Scientist: The target is a VHS domain-containing protein from Rhabditida: MPIFGEAPSPYDETVEKVTAETCTTENWTLILDICDRVIADQNKGAKLCLLSVKKRLNHRDPHVVLLALSLLDSLWSNCGVAFRREVSSREFSQELSFKATHVSWEHFIDMR

The starting nanobody, numbered sequentially along its chain, is: EVQLVESGGGLVQAGGSLRLSCVASGITIGNHIMAWYRQPPGNERDWVATILAGLGFAADSVKGRFTVSRDNAKNTLYLQMNSLEPEDTATYYCWDLRNRIWGQGTLVTVSS

Modelled complex:
């Protein structure tokens, strides 16, 4: 029994799959499937999906965190207004602000 | 060909406002993580603000004064700069994480 674990979410497996450190491209089939599930569960889907994304944002591997940020951006664009409203909620946006201000954006800069 | 082109820079007195634009061509930026950076004369390039999942996050030095936003219909990223100070003088660059490309920059000079 995890003392320090996050609560389980039905989105965990799929979100982990699309944010695996071995991913090199977006898996649009899985992303759109996530969006369909979120839309179908109007009252809970966005929050449960964001619970899974939040776990990946808290991963120790910066590459996983980057993939989770990219996934969040894709879901925001594709998963409807209920998802966008939930991302913009005070609860989630405060956590995202902390991550955005403490991520070393230098890891994302192309030094060409 | 893929390009980011910044505009809107210029000379402004302290306390003034400017809005910078970054127009993308050859790509659609609607779900991209994008950022503004600035390079003060003789210094390294510094992070200013990031747009992520429709939300804007800004560096502490500009928080409350600068707002990043995006208009997907115009394929354009904006930086609204208010209450400008001489220390904001820099060349401002638009950056797109997904394609790892920079714009050419637009110069902002803030005079006393």
């Amino acid at each position: 029994m995890p003392i320090f674990g996050e609560a389980p979410s039905p989105y965990d497996e799929t979100v982990e799959k699309v944010t695996a450190e071995t991913c090199t491209t977006e898996n649009w089939t899985l992303i759109l499937d996530i969006c369909d599930r979120v839309i179908a569960d109007q009252n809970k889907g966005a929050k449960l999906c964001l619970l899974s994304v939040k776990k990946r944002l808290n991963h120790r591997d910066p590459h996983v965190v980057l993939l989770a940020l990219s996934l969040l951006d894709s879901l925001w664009s594709n998963c409807g207004v209920a998802f966008r409203r939930e991302v913009s909620s005070r609860e989630f946006s405060q956590e995202l602000s902390f991550k955005a201000t403490h991520v070393s954006w230098e890891h994302f800069i192309d030094m060409r | 060909e893929v390009q980011l082109v910044e505009s809107g820079g210029g000379l402004v007195q302290a306390g003034g406002s400017l809005r910078l634009s970054c127009v993308a061509s050859g790509i659609t930026i609607g779900n991209h993580i994008m950022a503004w950076y600035r390079q003060p004369p003789g210094n390294e390039r510094d992070w200013v603000a990031t747009i992520l999942a429709g939300l804007g996050f800004a560096a502490d030095s500009v928080k409350g004064r600068f707002t990043v936003s995006r208009d997907n219909a115009k394929n354009t990223l904006y930086l609204q700069m208010n209450s400008l100070e001489p220390e904001d003088t820099a060349t401002y660059y638009c950056w797109d994480l997904r394609n790892r490309i920079w714009g050419q920059g637009t110069l902002v000079t803030v005079s006393s």

Where do they meet?

Colleague: On a largely helical surface, where the binder's CDRs and framework cover target residues including Leu66, Leu69, Asp73, Trp76, Leu96, Trp105 and Ile109. The structures and all effects on binding are computed, not measured.

Scientist: The first step is N31G/I33L in CDR1. Asn31 grazes the target around Asp73, while Ile33 contacts Leu69, Asp73 and Trp105. What happens?

Colleague: The pair is expected to enhance affinity and becomes the best design so far, the base for further substitutions. Leu33 keeps Leu69, Trp105 and a backbone hydrogen bond to Asp73. This step cannot apportion the credit.

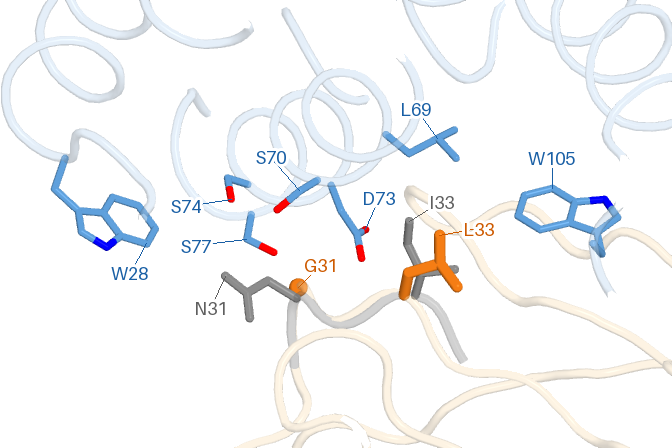
N31G/I33L near the target's Leu69, Asp73 and Trp105, with old side chains gray, new ones orange and target residues blue. Each close-up shows one of several predicted models, with close polar atoms joined by dashes; only those that persist from model to model count as bonds in the text.

Scientist: What about R98N in CDR3, where Arg98 has a salt bridge to the target's Glu26?

Colleague: Predicted affinity rises, so it is kept. The binder shifts, Asn98 meets Leu66, and the binder's Asn72 hydrogen-bonds to Asp73. The new seating may outweigh the lost bridge.

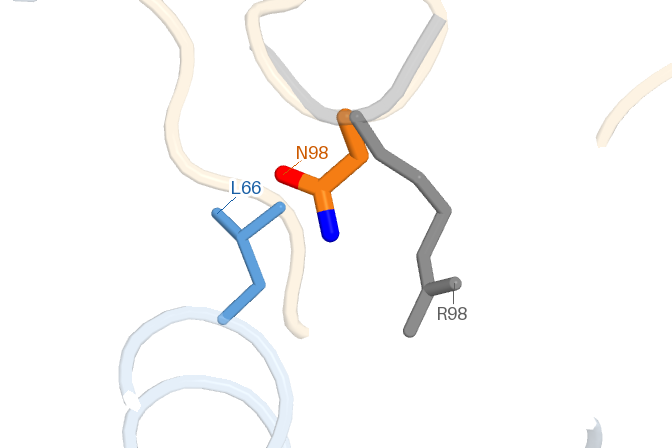
R98N beside the target's Leu66.

Scientist: Gly31's backbone now hydrogen-bonds to the target's Asp73. And G31S?

Colleague: Expected affinity falls sharply, and no reliable pose emerges. Perhaps the loop needs a backbone shape that favors glycine.

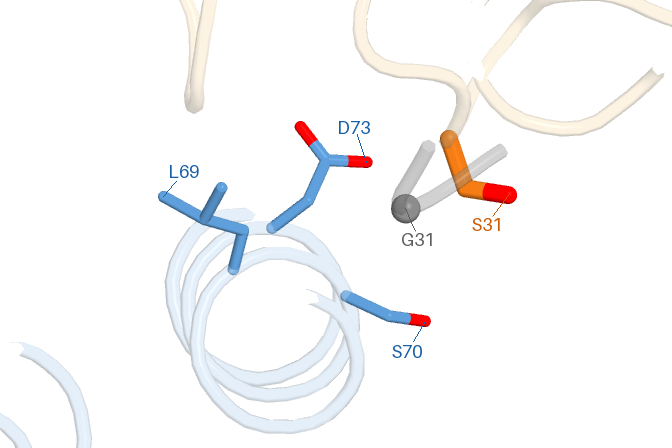
G31S with the target's Leu69, Ser70 and Asp73.

Scientist: In CDR2, Gly54 only brushes the target's Asp73 and Trp76. How does G54L fare?

Colleague: It is expected to reduce affinity greatly, leaving the binder's placement uncertain. Leucine may crowd the turn or strain its backbone.

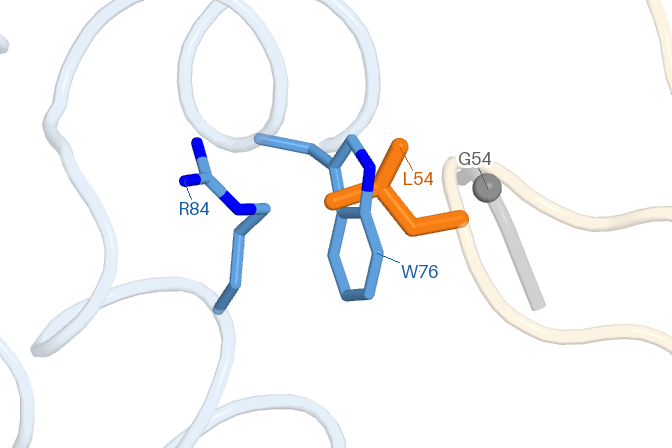
G54L near the target's Trp76 and Arg84.

Scientist: What does L33I do, with Leu33 resting on the target's Leu69 and Trp105?

Colleague: It lowers predicted affinity. Ile33 touches Leu66 and Leu69 but misses Trp105, and Asn72's bond to Asp73 disappears. Leucine's shape seems to fit better, suggesting it contributed in the first step.

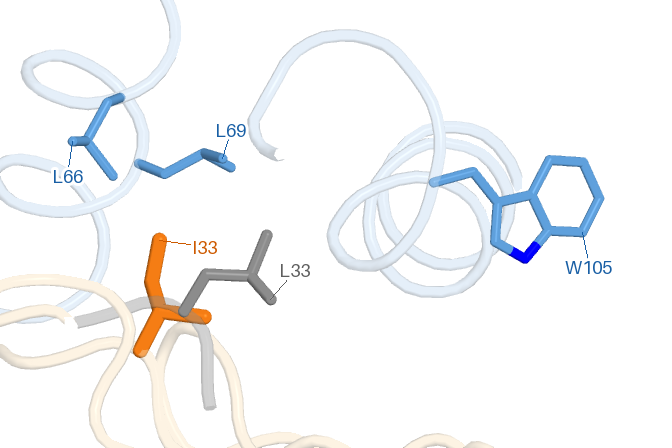
L33I among the target's Leu66, Leu69 and Trp105.

Scientist: And L52I? CDR2's Leu52 lies against the target's Leu69, Leu96 and Ala100.

Colleague: That is expected to enhance affinity and carries forward. Of those partners, Ile52 keeps only Leu96 in this model, so the contacts don't explain the gain.

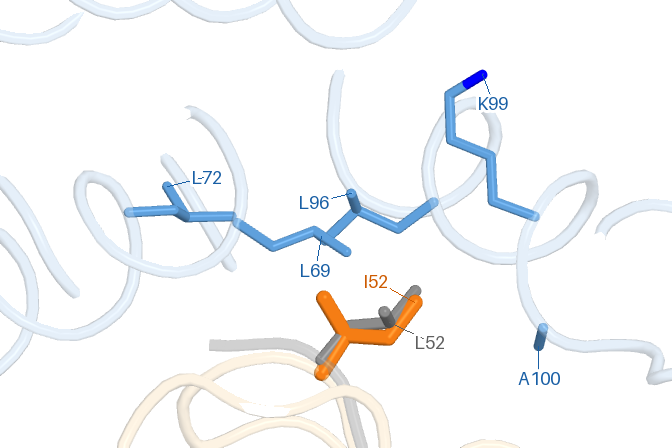
L52I with the target's Leu69, Leu96 and Ala100.

Scientist: Its neighbor Ala53 nestles against the target's Leu72, Asp73 and Trp76. What comes of A53Y?

Colleague: A large expected loss of affinity, with no dependable pose. A space that suits a methyl group probably cannot hold a ring.

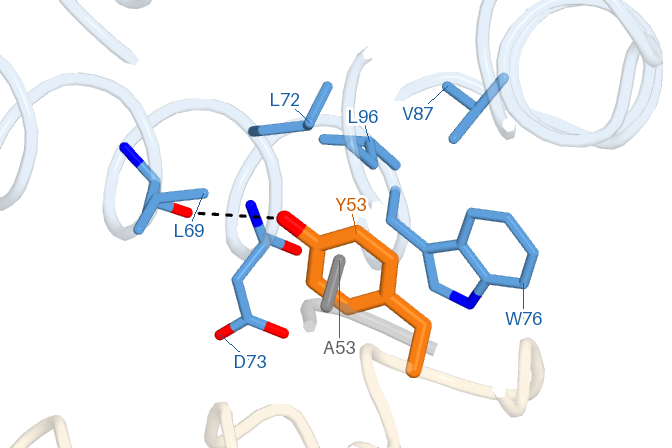
A53Y amid the target's Leu72, Asp73 and Trp76.

Scientist: In CDR3, Leu97 touches the target's Leu66 and Trp105. What about L97F?

Colleague: Affinity is expected to improve, making this the best design so far. Phe97 lies on Phe108 and Ile109, while the binder's Leu33 gains Leu66 and its Trp95 gains Ile109. The longer reach may tighten packing across this patch.

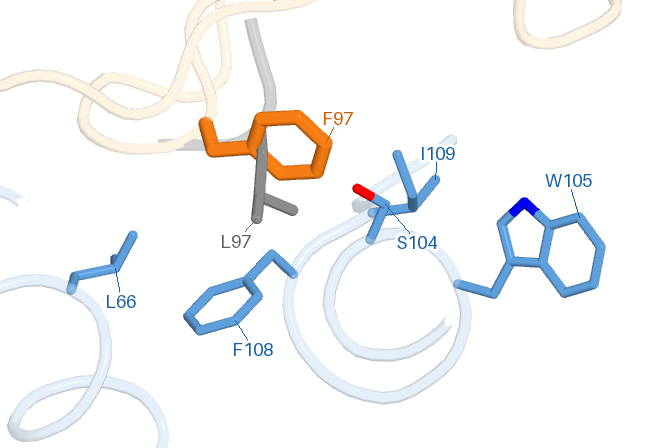
L97F near the target's Leu66, Trp105, Phe108 and Ile109.

Scientist: Take G31N/I52V, where Gly31 bonds to the target's Asp73 and Ile52 contacts Leu96.

Colleague: Together they are expected to reduce affinity. Asn31 hydrogen-bonds to Glu26, Ser70 and Ser74, and Val52 keeps Leu96, but Trp95 and Phe97 both leave Ile109. That lost packing may matter, and either substitution could be responsible.

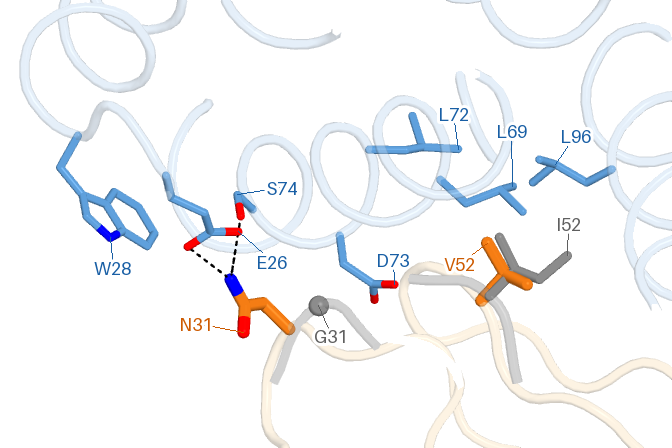
G31N/I52V with the target's Glu26, Asp73, Ser74 and Leu96.

Scientist: What if Ile52, still on the target's Leu96, undergoes I52Y?

Colleague: Predicted affinity drops steeply, and the complex has no trustworthy arrangement. Tyrosine is probably too bulky for this hydrophobic recess.

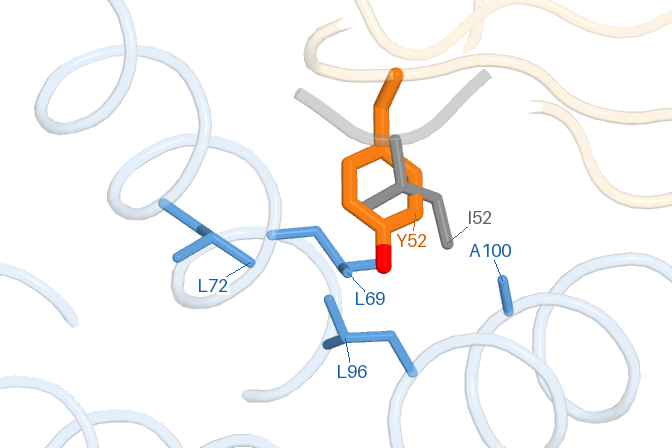
I52Y among the target's Leu69, Leu72, Leu96 and Ala100.

Scientist: CDR2's Thr50 touches the target's Ala100. How about T50L?

Colleague: It is expected to reduce affinity. Leu50 still touches Ala100, so the contacts give no clear reason, though threonine's smaller size or hydroxyl may matter.

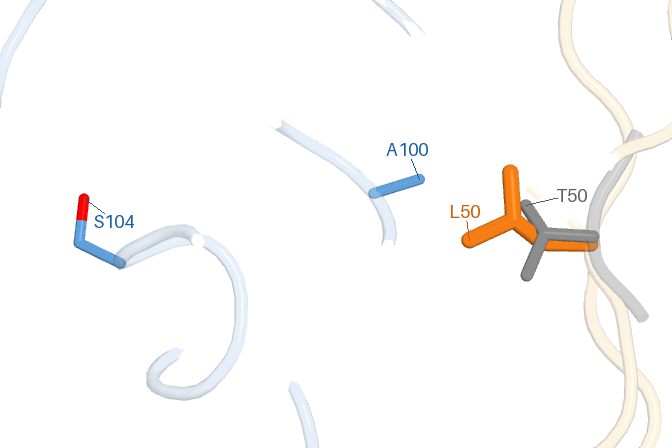
T50L near the target's Ala100 and Ser104.

Scientist: Further along CDR2, Leu55 sits on the target's Trp76, Val87 and Ser88. What does L55R do?

Colleague: Expected affinity declines heavily. Arg55 gives up those partners for a hydrogen bond to Ser93, apparently a poor trade for hydrophobic packing.

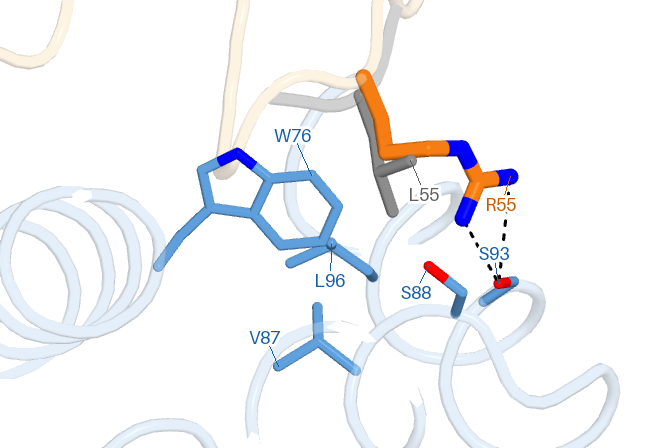
L55R with the target's Trp76, Val87, Ser88 and Ser93.

Scientist: And G31A, at the glycine whose backbone bonds to the target's Asp73?

Colleague: Predicted affinity goes down. Ala31 reaches Trp28 but loses that bond, and Phe97 leaves Ile109. Glycine's flexibility may be what counts, since size alone wouldn't explain why serine fares worse still.

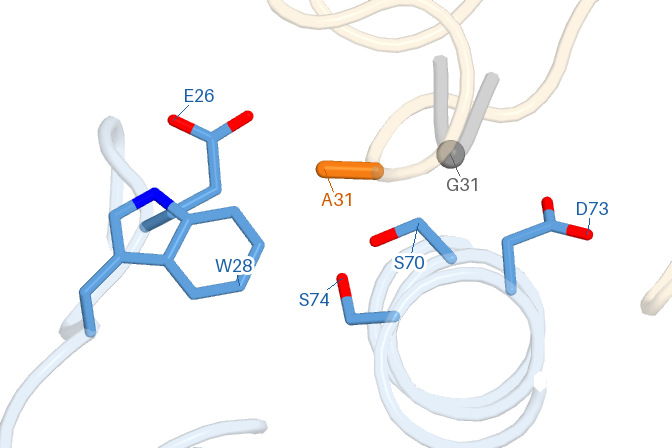
G31A near the target's Trp28 and Asp73.

Scientist: CDR2's Phe57 covers the target's Leu96, Ser97 and Ala100. What follows from F57T?

Colleague: A large reduction in affinity is expected. Thr57 hydrogen-bonds to Ser97 and retains Ala100 but no longer reaches Leu96. The ring's broad nonpolar surface seems more valuable than that bond.

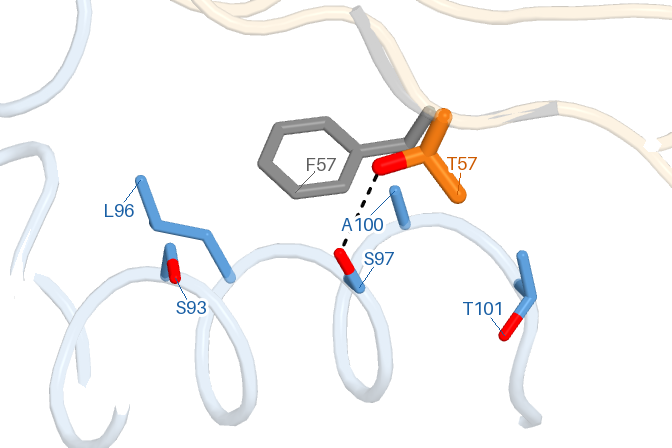
F57T with the target's Leu96, Ser97 and Ala100.

Scientist: Phe97 rests on the target's Phe108 and Ile109. How does F97R compare?

Colleague: Affinity is expected to stay about level, and Phe97 remains. Arg97 lies against Leu66 and Trp105, where its long chain and flat charged group may make up for the ring.

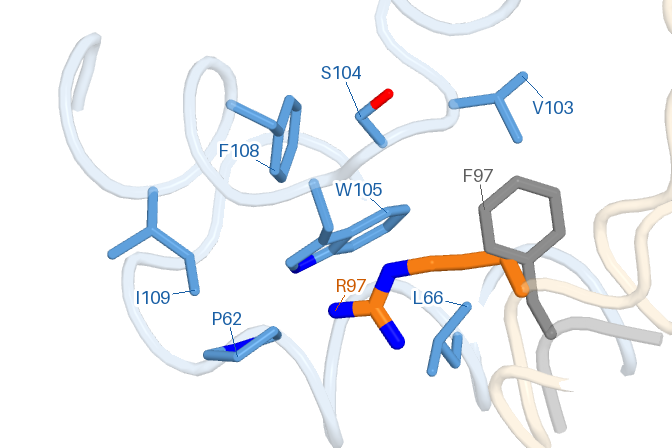
F97R among the target's Leu66, Trp105, Phe108 and Ile109.

Scientist: What about L55N, again replacing the leucine on the target's Trp76, Val87 and Ser88?

Colleague: It is expected to reduce affinity severely, and no convincing pose appears. As with arginine, a polar side chain seems ill suited to this mostly nonpolar patch.

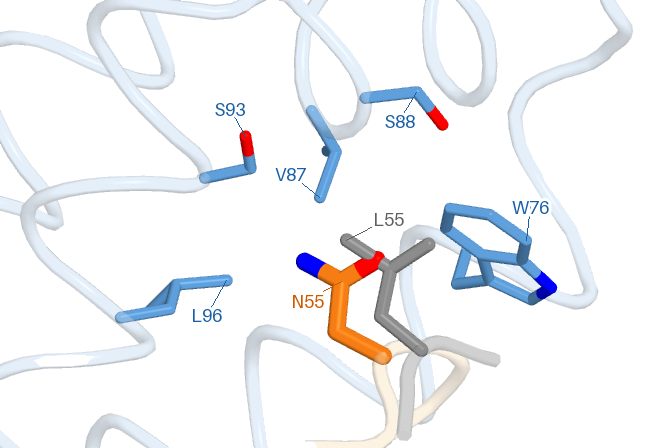
L55N near the target's Trp76, Val87 and Ser88.

Scientist: And F97Y, adding a hydroxyl to the ring on the target's Phe108 and Ile109?

Colleague: This is expected to enhance affinity and is adopted. Tyr97 contacts Trp105 and Phe108. In the framework, Tyr37 gains a hydrogen bond to the target's His102, and Trp47 one to the backbone of Ala100. The benefit may come from that wider settling.

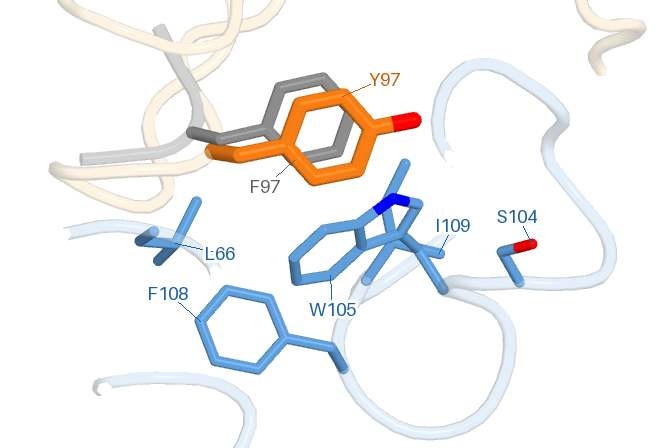
F97Y with the target's Trp105, Phe108 and Ile109.

Scientist: CDR3's Trp95 leans on the target's Ile109. What happens with W95V?

Colleague: Expected affinity decreases. Val95 still touches Ile109, but both new framework hydrogen bonds vanish. Tryptophan's bulk may brace that side of the interface.

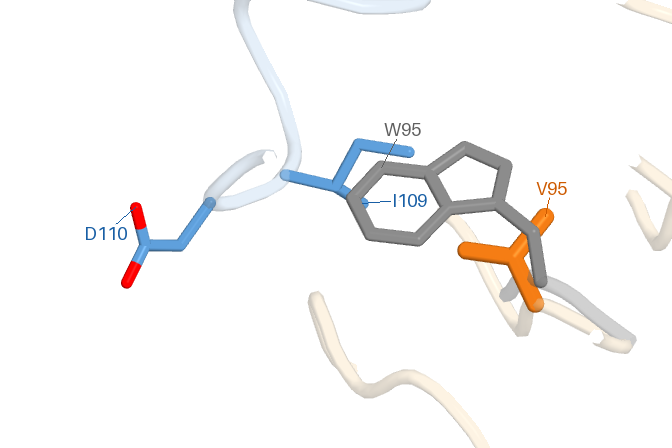
W95V beside the target's Ile109 and Asp110.

Scientist: Which design is best overall?

Colleague: The one with N31G/I33L/L52I/L97Y/R98N, which has a confidently modelled interface and far higher expected affinity than the start: EVQLVESGGGLVQAGGSLRLSCVASGITIGGHLMAWYRQPPGNERDWVATIIAGLGFAADSVKGRFTVSRDNAKNTLYLQMNSLEPEDTATYYCWDYNNRIWGQGTLVTVSS

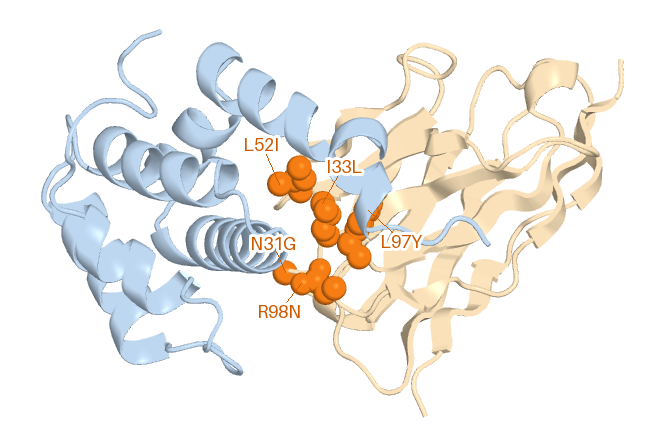
The final complex, with the target pale blue, the binder pale orange and side chains that differ from the start as orange spheres.

Scientist: So what does this target want from a binder?

Colleague: The predictions favor closely fitted hydrophobic packing. In CDR2, that means Ile52 and Phe57 on the target's Leu96 and Ala100, and Leu55 on Trp76 and Val87, with compact Thr50, Ala53 and Gly54 around them. In CDR1, they favor Gly31, its backbone bonded to Asp73, and Leu33 on Leu69 and Trp105.

In CDR3, they favor bulky Trp95 on the target's Ile109, asparagine over arginine at 98, and a large side chain at 97, preferably tyrosine against Trp105 and Phe108. Framework Tyr37 and Trp47 add hydrogen bonds. The predictions argue against side chains at 31, bulk at 50 and 52 through 54, and trading the packing at 55 or 57 for polar contacts.